# Fitting a helical minibinder to a SLAP domain-containing protein

How can one small protein complement a surface that mixes aromatic and aliphatic side chains, exposed backbone and charges of both signs? Covering nonpolar groups releases water, but burying a polar group is costly unless it finds a partner. This site, on a SLAP domain-containing protein from Heyndrickxia, poses that problem.

The target, possibly a single domain of the protein: MQNLQFERAWDKTISEKDRERINNVFLKTNSSTNRGIQFTPLWQAVNHKSELLVTTLIQNFSEQTLIFNNRKLLYFKNNKLIAEHIFSIPNLLVERNTSIPWTFIFPVNSVLQQADLLNGYIEMDEKNN

The starting binder, with 87 residues in three helices: DEEEEEEENEAFFEFLEQMLANMAVLVNRYLQDYEEISPKVEKQLRKIYKKIDKARNRKLTPEEKEKFKKELEKFFEFIKKLIKEAQ

Predicted starting complex, target first:
């Protein structure tokens, strides 16, 4: 059975609509036969520094804790690589059978095009998994 | 313990980054419906960015970090209300 977890920053800041949306995404995927690590899309934005903010539900369907120590994440839209970046987030621990929302911040220099940045998805680079 | 203190600092900074990211999403959605951020919201955003920068550059006790986290949470509630009132 999967657990949906919110870090404190998220638990205290998300709107009721976004909490419901995340819960619905979690429930839809909780009954699946998914395995391993999945990054289920939620939404995207661009901030005042022109950084690409990719919000995803991190879903750990495995029996091992997922950590982000020099983890390369790829952001794709329609099979086109839009951004890639190496993330180290030492206090983000996604325990076995746990789903957690998180926003990955892609710096401006990691984004490969100027427009058409929304509605993509994240994949973890397999070689460093 | 120096290692435990470093882990607490990194966790604190990760908290700050996620708060800022969620704030940016909120602002981005507001701008989809309106062309500019109201002066009230802009003033509060500038204030909180300065507070966060200051916190990143200071050595805070665990109690001060907890107090600052609670202050940020209350500020986010205030911003959400201001955005609703600006509609």
């Amino acid at each position: 059975m999967q657990n949906l977890q919110f870090e404190r920053a998220w638990d205290k800041t998300i709107s009721e609509k976004d909490r419901e949306r995340i819960n619905n995404v979690f429930l839809k995927t909780n009954s699946s036969t998914n395995r391993g690590i999945q990054f289920t899309p939620l939404w995207q934005a661009v901030n005042h520094k022109s950084e690409l903010l990719v919000t995803t539900l991190i879903q750990n369907f495995s029996e091992q804790t997922l950590i982000f120590n020099n983890r390369k994440l790829l952001y794709f839209k329609n099979n086109k690589l839009i951004a890639e970046h190496i993330f180290s987030i030492p206090n983000l621990l996604v325990e076995r059978n746990t789903s957690i929302p998180w926003t990955f911040i892609f710096p401006v220099n990691s984004v490969l095009q100027q427009a058409d940045l929304l509605n993509g998805y994240i994949e973890m680079d397999e070689k460093n998994n | 313990d120096e290692e435990e203190e470093e882990e607490e600092n990194e966790a604190f900074f990760e908290f700050l980054e996620q708060m800022l990211a969620n704030m940016a999403v909120l602002v981005n959605r507001y701008l989809q419906d309106y062309e500019e951020i109201s002066p009230k919201v802009e003033k509060q955003l500038r204030k909180i960015y300065k507070k966060i920068d200051k916190a990143r550059n200071r050595k805070l006790t665990p109690e001060e970090k907890e107090k600052f986290k609670k202050e940020l949470e209350k500020f986010f509630e205030f911003i959400k209300k201001l955005i609703k009132e600006a509609q």

Every structure and binding effect here is a computer prediction rather than a measurement. Each round makes two replacements in the best design so far and is judged against it.

## Round 1: Glu14→Tyr/Glu73→Asp

Q: Binder Glu14 lies against target Ile89 and Asn91, hydrogen-bonding to the Asn91 backbone, while Glu73 pairs with target Arg8. What do tyrosine and aspartate do here?

A: Predicted affinity falls sharply. Tyr14 bonds to the Ser88 backbone instead, and Asp73 switches to Lys12. The new partners apparently cannot make up for the old.

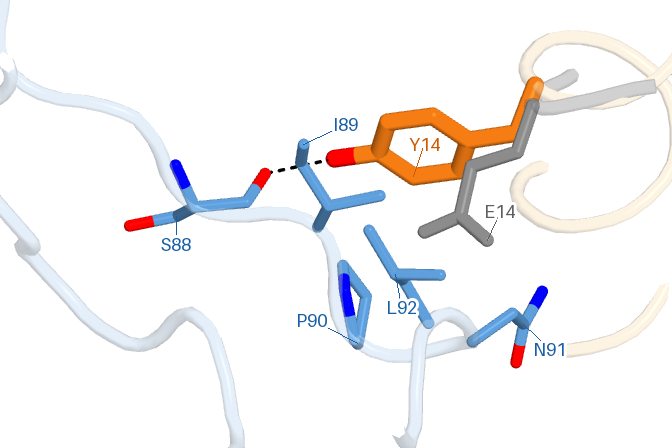
Glu14→Tyr near target Ser88 to Leu92, with the old side chain gray, the new one orange and target residues blue. Each close-up shows one of several predicted models, with close polar atoms joined by dashes; some don't hold up in repeat predictions, and the text doesn't count them.

## Round 2: Glu10→Lys/Asn28→Met

Q: Binder Glu10 rests on target Pro90, and Asn28 touches Ala45 and bonds to the Val46 backbone. How do lysine and methionine compare?

A: The modelled interaction gets weaker. Lys10 finds no lasting partner. Met28 keeps only Ala45, perhaps offering too little in exchange for the hydrogen bond.

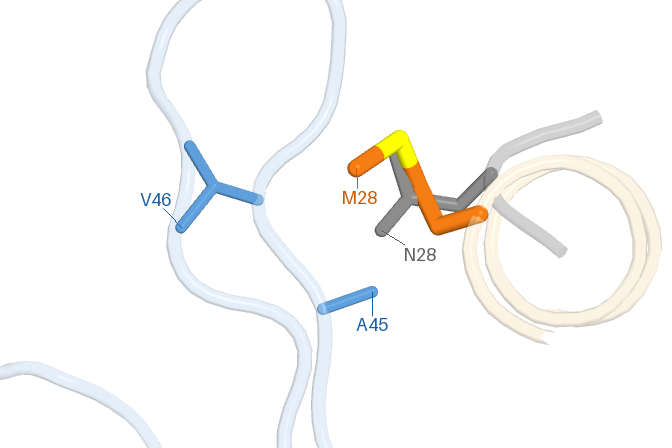
Asn28→Met beside target Ala45 and Val46.

## Round 3: Glu10→Ala/Glu66→Gln

Q: Binder Glu10 touches target Pro90, and Glu66 forms a salt bridge with Arg8. What if both become neutral?

A: The calculation disfavors the pair. Neither new residue holds a target contact. Glutamine has glutamate's reach without its charge, so lost attraction to Arg8 may contribute.

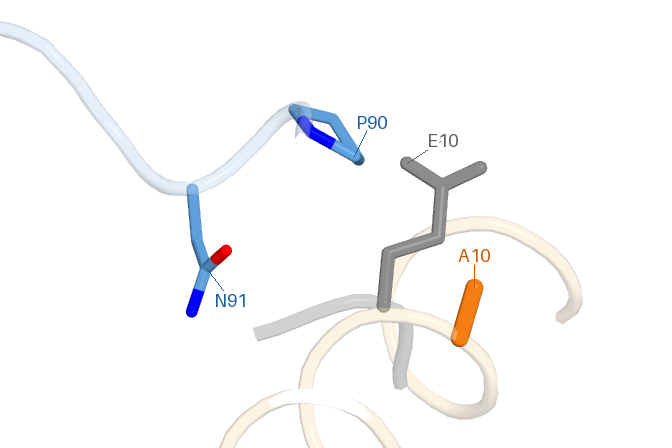
Glu10→Ala near target Pro90 and Asn91.

## Round 4: Glu10→Phe/Asn28→Tyr

Q: What happens with aromatic rings at binder position 10, beside target Pro90, and position 28, beside Ala45 and Val46?

A: Predicted affinity rises, and both replacements are kept. Phe10 makes no consistent contact, while Tyr28 lies against target Asn47 and His48. Tyrosine gives up the Val46 bond just as methionine did, but its broad ring may compensate.

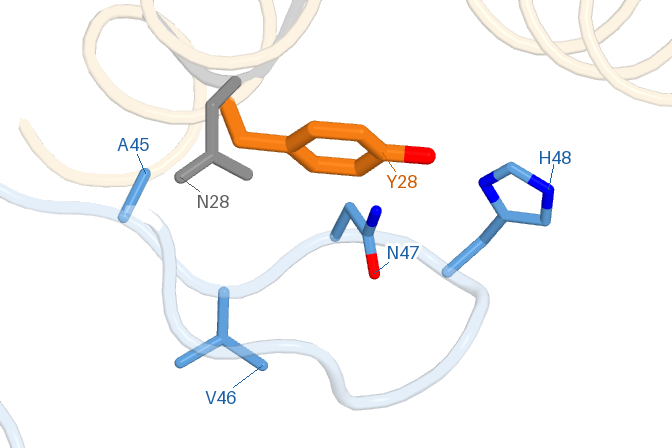
Asn28→Tyr along target Ala45 to His48.

## Round 5: Phe15→Met/Ala24→Asp

Q: Binder Phe15 covers target Arg8 and Ala9, and Ala24 only grazes Leu53. How do a flexible chain and a small acid fare?

A: The modelled interaction gets stronger, and this becomes the best design so far. Met15 keeps Ala9, while Asp24 touches Leu53 and hydrogen-bonds to Asn47. That bond is a plausible source of the gain, though neither replacement is tested alone.

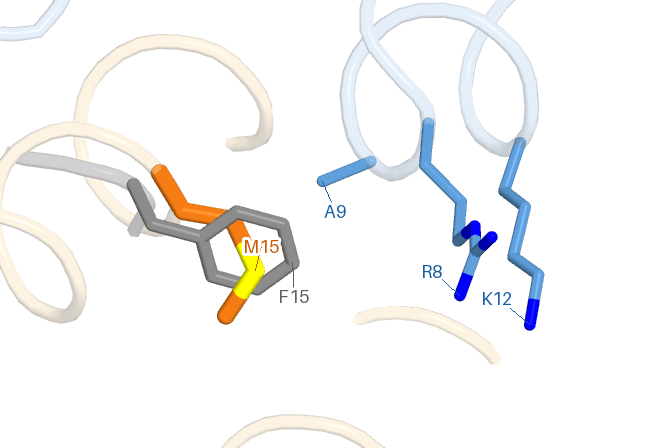
Phe15→Met near target Arg8, Ala9 and Lys12.

## Round 6: Met19→Thr/Asp24→Tyr

Q: Binder Met19 spans target Ala9 and Thr13, and Asp24 bonds to Asn47. What follows from shrinking one and enlarging the other?

A: Predicted affinity decreases greatly. Thr19 no longer reaches Ala9, and Tyr24 trades the Asn47 hydrogen bond for bonding to His48. Either loss could matter, and threonine also suits helices less well than methionine.

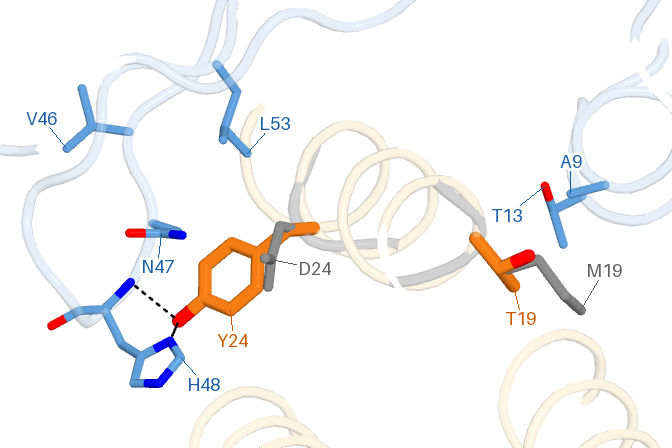
Asp24→Tyr and Met19→Thr with target Ala9, Thr13, Asn47, His48 and Leu53.

## Round 7: Leu45→Ala/Lys69→Glu

Q: Neither binder Leu45 nor Lys69 has a stable target contact in the best design so far. Do trimming one and reversing the other's charge matter?

A: Predicted affinity increases, and both are carried forward. Ala45 of the binder just brushes target His48, while Glu69 forms salt bridges with Arg8 and Lys12. An acid probably suits this positive patch better than lysine does.

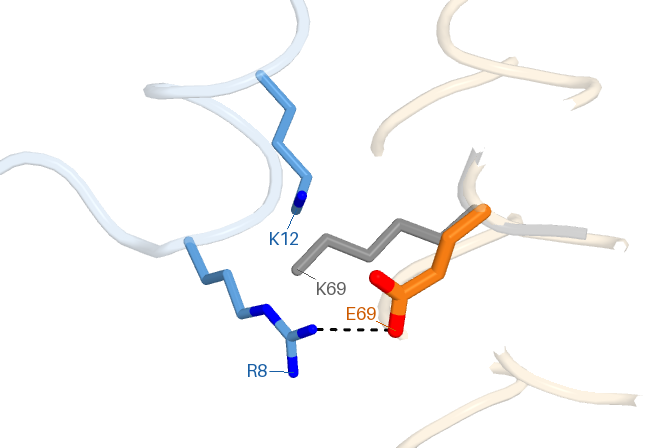
Lys69→Glu beside target Arg8 and Lys12.

## Round 8: Val25→Ser/Glu42→Lys

Q: Binder Val25 nestles among target Trp43, Ala45 and Leu53, and Glu42 touches His48. What do serine and lysine bring?

A: The modelled interaction weakens. Ser25 hydrogen-bonds to Trp43 but gives up valine's packing, and Lys42 leaves His48. A hydroxyl seems a poor trade in so nonpolar a spot.

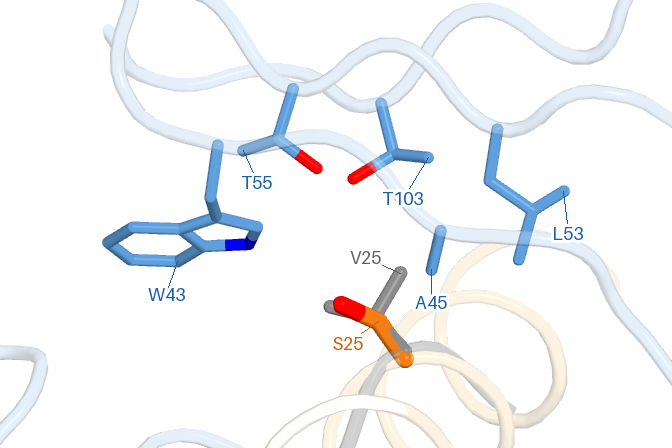
Val25→Ser among target Trp43, Ala45, Leu53, Thr55 and Thr103.

## Round 9: Asn22→Met/Glu42→Gly

Q: Binder Asn22 sits on target Trp10 and bonds to Thr13 and Thr103, while Glu42 meets His48. How are methionine and glycine received?

A: They are strongly disfavored by the calculation. Met22 contacts Trp10, Thr13 and Ile14 but cannot reproduce the amide's hydrogen bonds. Gly42 loses His48 and may also loosen its helix.

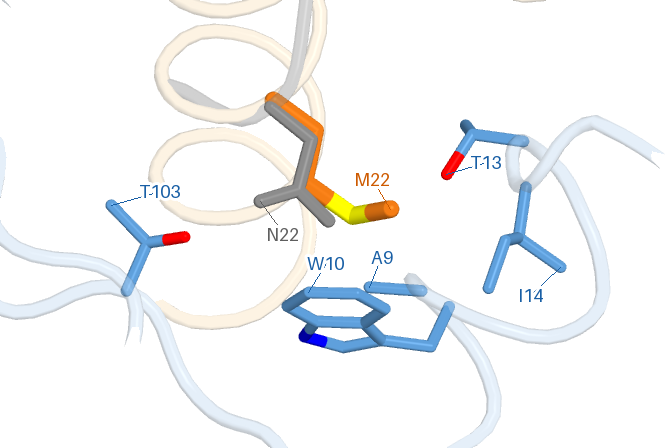
Asn22→Met near target Trp10, Thr13, Ile14 and Thr103.

## Round 10: Phe78→Glu/Ile79→Val

Q: Binder Phe78 and Ile79 have no regular contact with the target. Does replacing them register?

A: Predicted affinity falls. The new residues also stay clear of the target, so direct contacts do not explain it. Binder Met23 and Phe76 lose packing around target Lys12 to Ile14, suggesting disturbed support within the helical bundle.

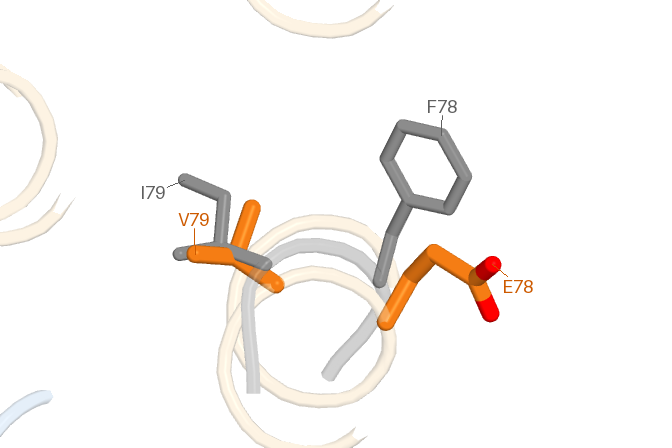
Phe78→Glu and Ile79→Val, with no target residue near enough to draw.

## Round 11: Met19→Leu/Glu42→Ile

Q: Binder Met19 now touches target Ala9, Lys12 and Thr13, and Glu42 touches His48. What about branched hydrocarbons at both positions?

A: The modelled interaction gets much weaker. Leu19 misses Lys12, Ile42 misses His48, and binder Tyr30 loses its bond to target Arg21. Methionine's long, unbranched chain may fit best, although the change at 42 clouds the comparison.

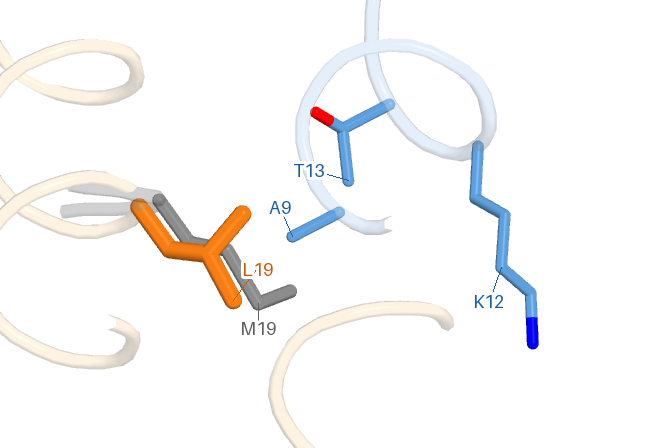
Met19→Leu against target Ala9, Lys12 and Thr13.

## Round 12: Glu69→Asp/Phe76→His

Q: Binder Glu69 bridges target Arg8 and Lys12, and Phe76 covers Lys12 to Ile14. What comes of a shorter acid and a polar ring?

A: Predicted affinity is about unchanged, and neither is adopted. Asp69 keeps only Lys12, while His76 touches Thr13 and bonds to the backbone of Lys12 and Thr13. These bonds may offset the lost contacts.

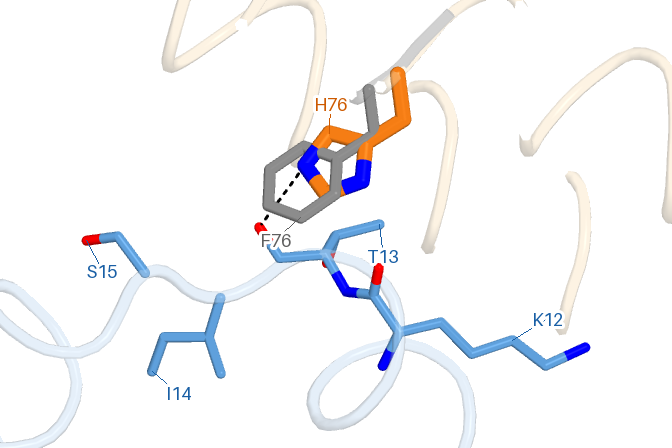
Phe76→His beside target Lys12 to Ser15.

## Round 13: Asn22→Ser/Val25→Ala

Q: Binder Asn22 links target Thr13 and Thr103, and Val25 sits against Trp43, Ala45 and Leu53. What if both shrink?

A: Predicted affinity falls steeply. The variant cannot be placed reliably on the target, so its contacts are unknown. Shortening both plausibly removes central hydrogen bonds and packing at once.

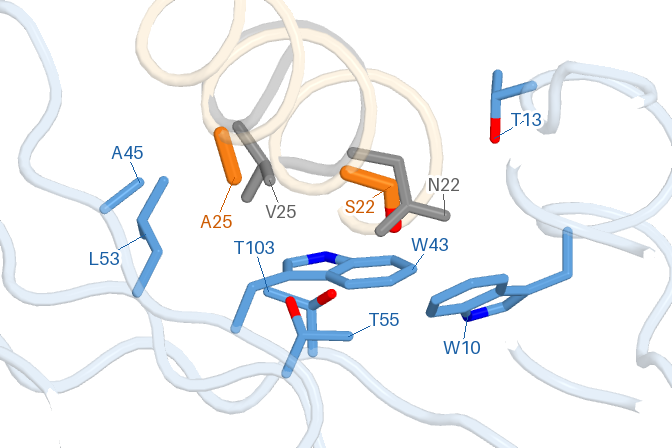
Val25→Ala and Asn22→Ser overlaid on the earlier design's pose, near target Trp10, Thr13, Trp43, Leu53 and Thr103.

## Round 14: Glu42→Asp/Glu73→Lys

Q: Binder Glu42 contacts target His48, and Glu73 now pairs with Lys12. What is the effect of shortening one and making the other positive?

A: The modelled interaction stays much the same, and the best design so far stands. Asp42 retains His48, Lys73 has no partner, and binder Glu69 loses Arg8. Those salt bridges appear dispensable here, perhaps because Glu69 still engages Lys12.

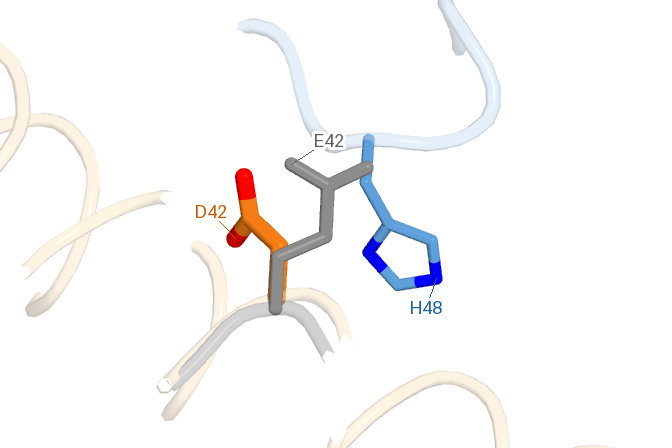
Glu42→Asp beside target His48.

## Round 15: Glu14→Gly/Arg58→Ile

Q: Binder Glu14 touches target Pro90 and bonds to Asn91, whereas Arg58, in a loop, has no firm target contact. Where do glycine and isoleucine lead?

A: Predicted affinity decreases sharply. Neither new residue engages the target. As in round 1, losing Glu14's bond to Asn91 accompanies a large drop, and glycine may weaken the helix too.

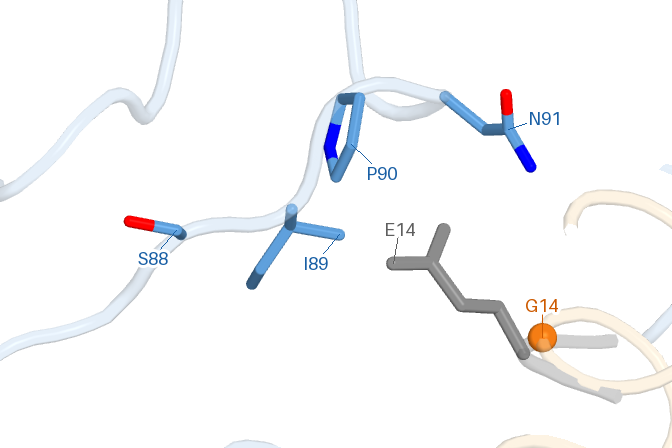
Glu14→Gly near target Ser88 to Asn91.

## Round 16: Leu26→Trp/Arg46→Leu

Q: Binder Leu26 skims target Thr13 and Asp18, and Arg46 lies against His48. How do tryptophan and leucine perform?

A: The calculation heavily disfavors them. Trp26 bonds to the Thr13 backbone and touches Ser15, but Leu46 hardly reaches His48. Binder Met23, Tyr30 and Phe76 all lose contacts, suggesting that the bulky ring displaces its neighbors.

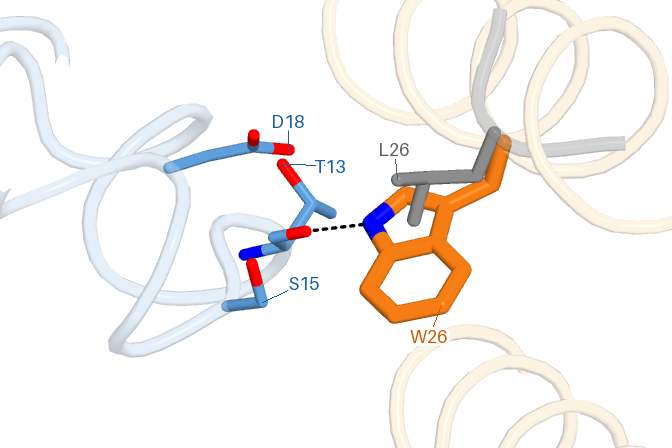
Leu26→Trp near target Thr13, Ser15 and Asp18.

## What this target wants

The best design overall comes from round 7 and carries Glu10→Phe/Phe15→Met/Ala24→Asp/Asn28→Tyr/Leu45→Ala/Lys69→Glu. Its modelled interaction is far stronger than the starting binder's, and its interface is predicted with confidence.

Its sequence: DEEEEEEENFAFFEMLEQMLANMDVLVYRYLQDYEEISPKVEKQARKIYKKIDKARNRKLTPEEKEKFEKELEKFFEFIKKLIKEAQ

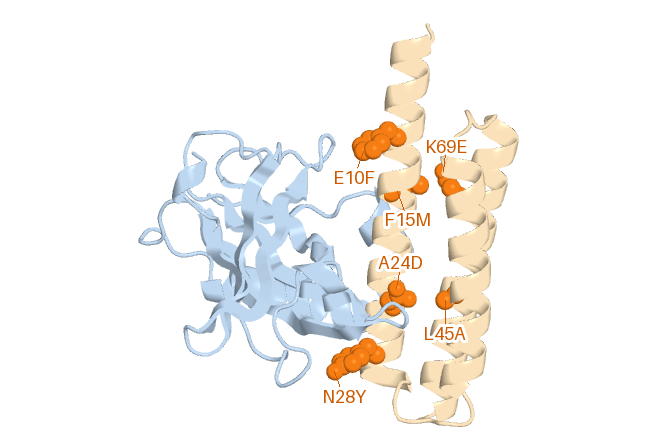
The final complex, with the target pale blue, the binder pale orange and side chains changed from the start as orange spheres.

Because replacements come in pairs, each position's role is an inference. The predictions favor a first binder helix that mixes hydrogen bonding with close packing. Its polar anchors are Glu14 to target Asn91, Asn22 to Thr13 and Thr103, and Asp24 to Asn47, alongside the unvaried Gln18 at Trp10. Its packing comes from flexible Met15 and Met19 over target Ala9, compact Val25 at Trp43, and aromatic rings at 10 and 28, which end up by Pro90 and by Ala45, Val46 and Leu118.

On the other helices, the predictions favor acids at binder position 42, beside target His48, and at 69, facing Arg8 and Lys12. Positions 73 and 76 appear more tolerant. They disfavor removing the polar anchors, shrinking Val25, adding bulk at 24 or 26, and disturbing supporting hydrophobic residues such as Phe78 and Ile79.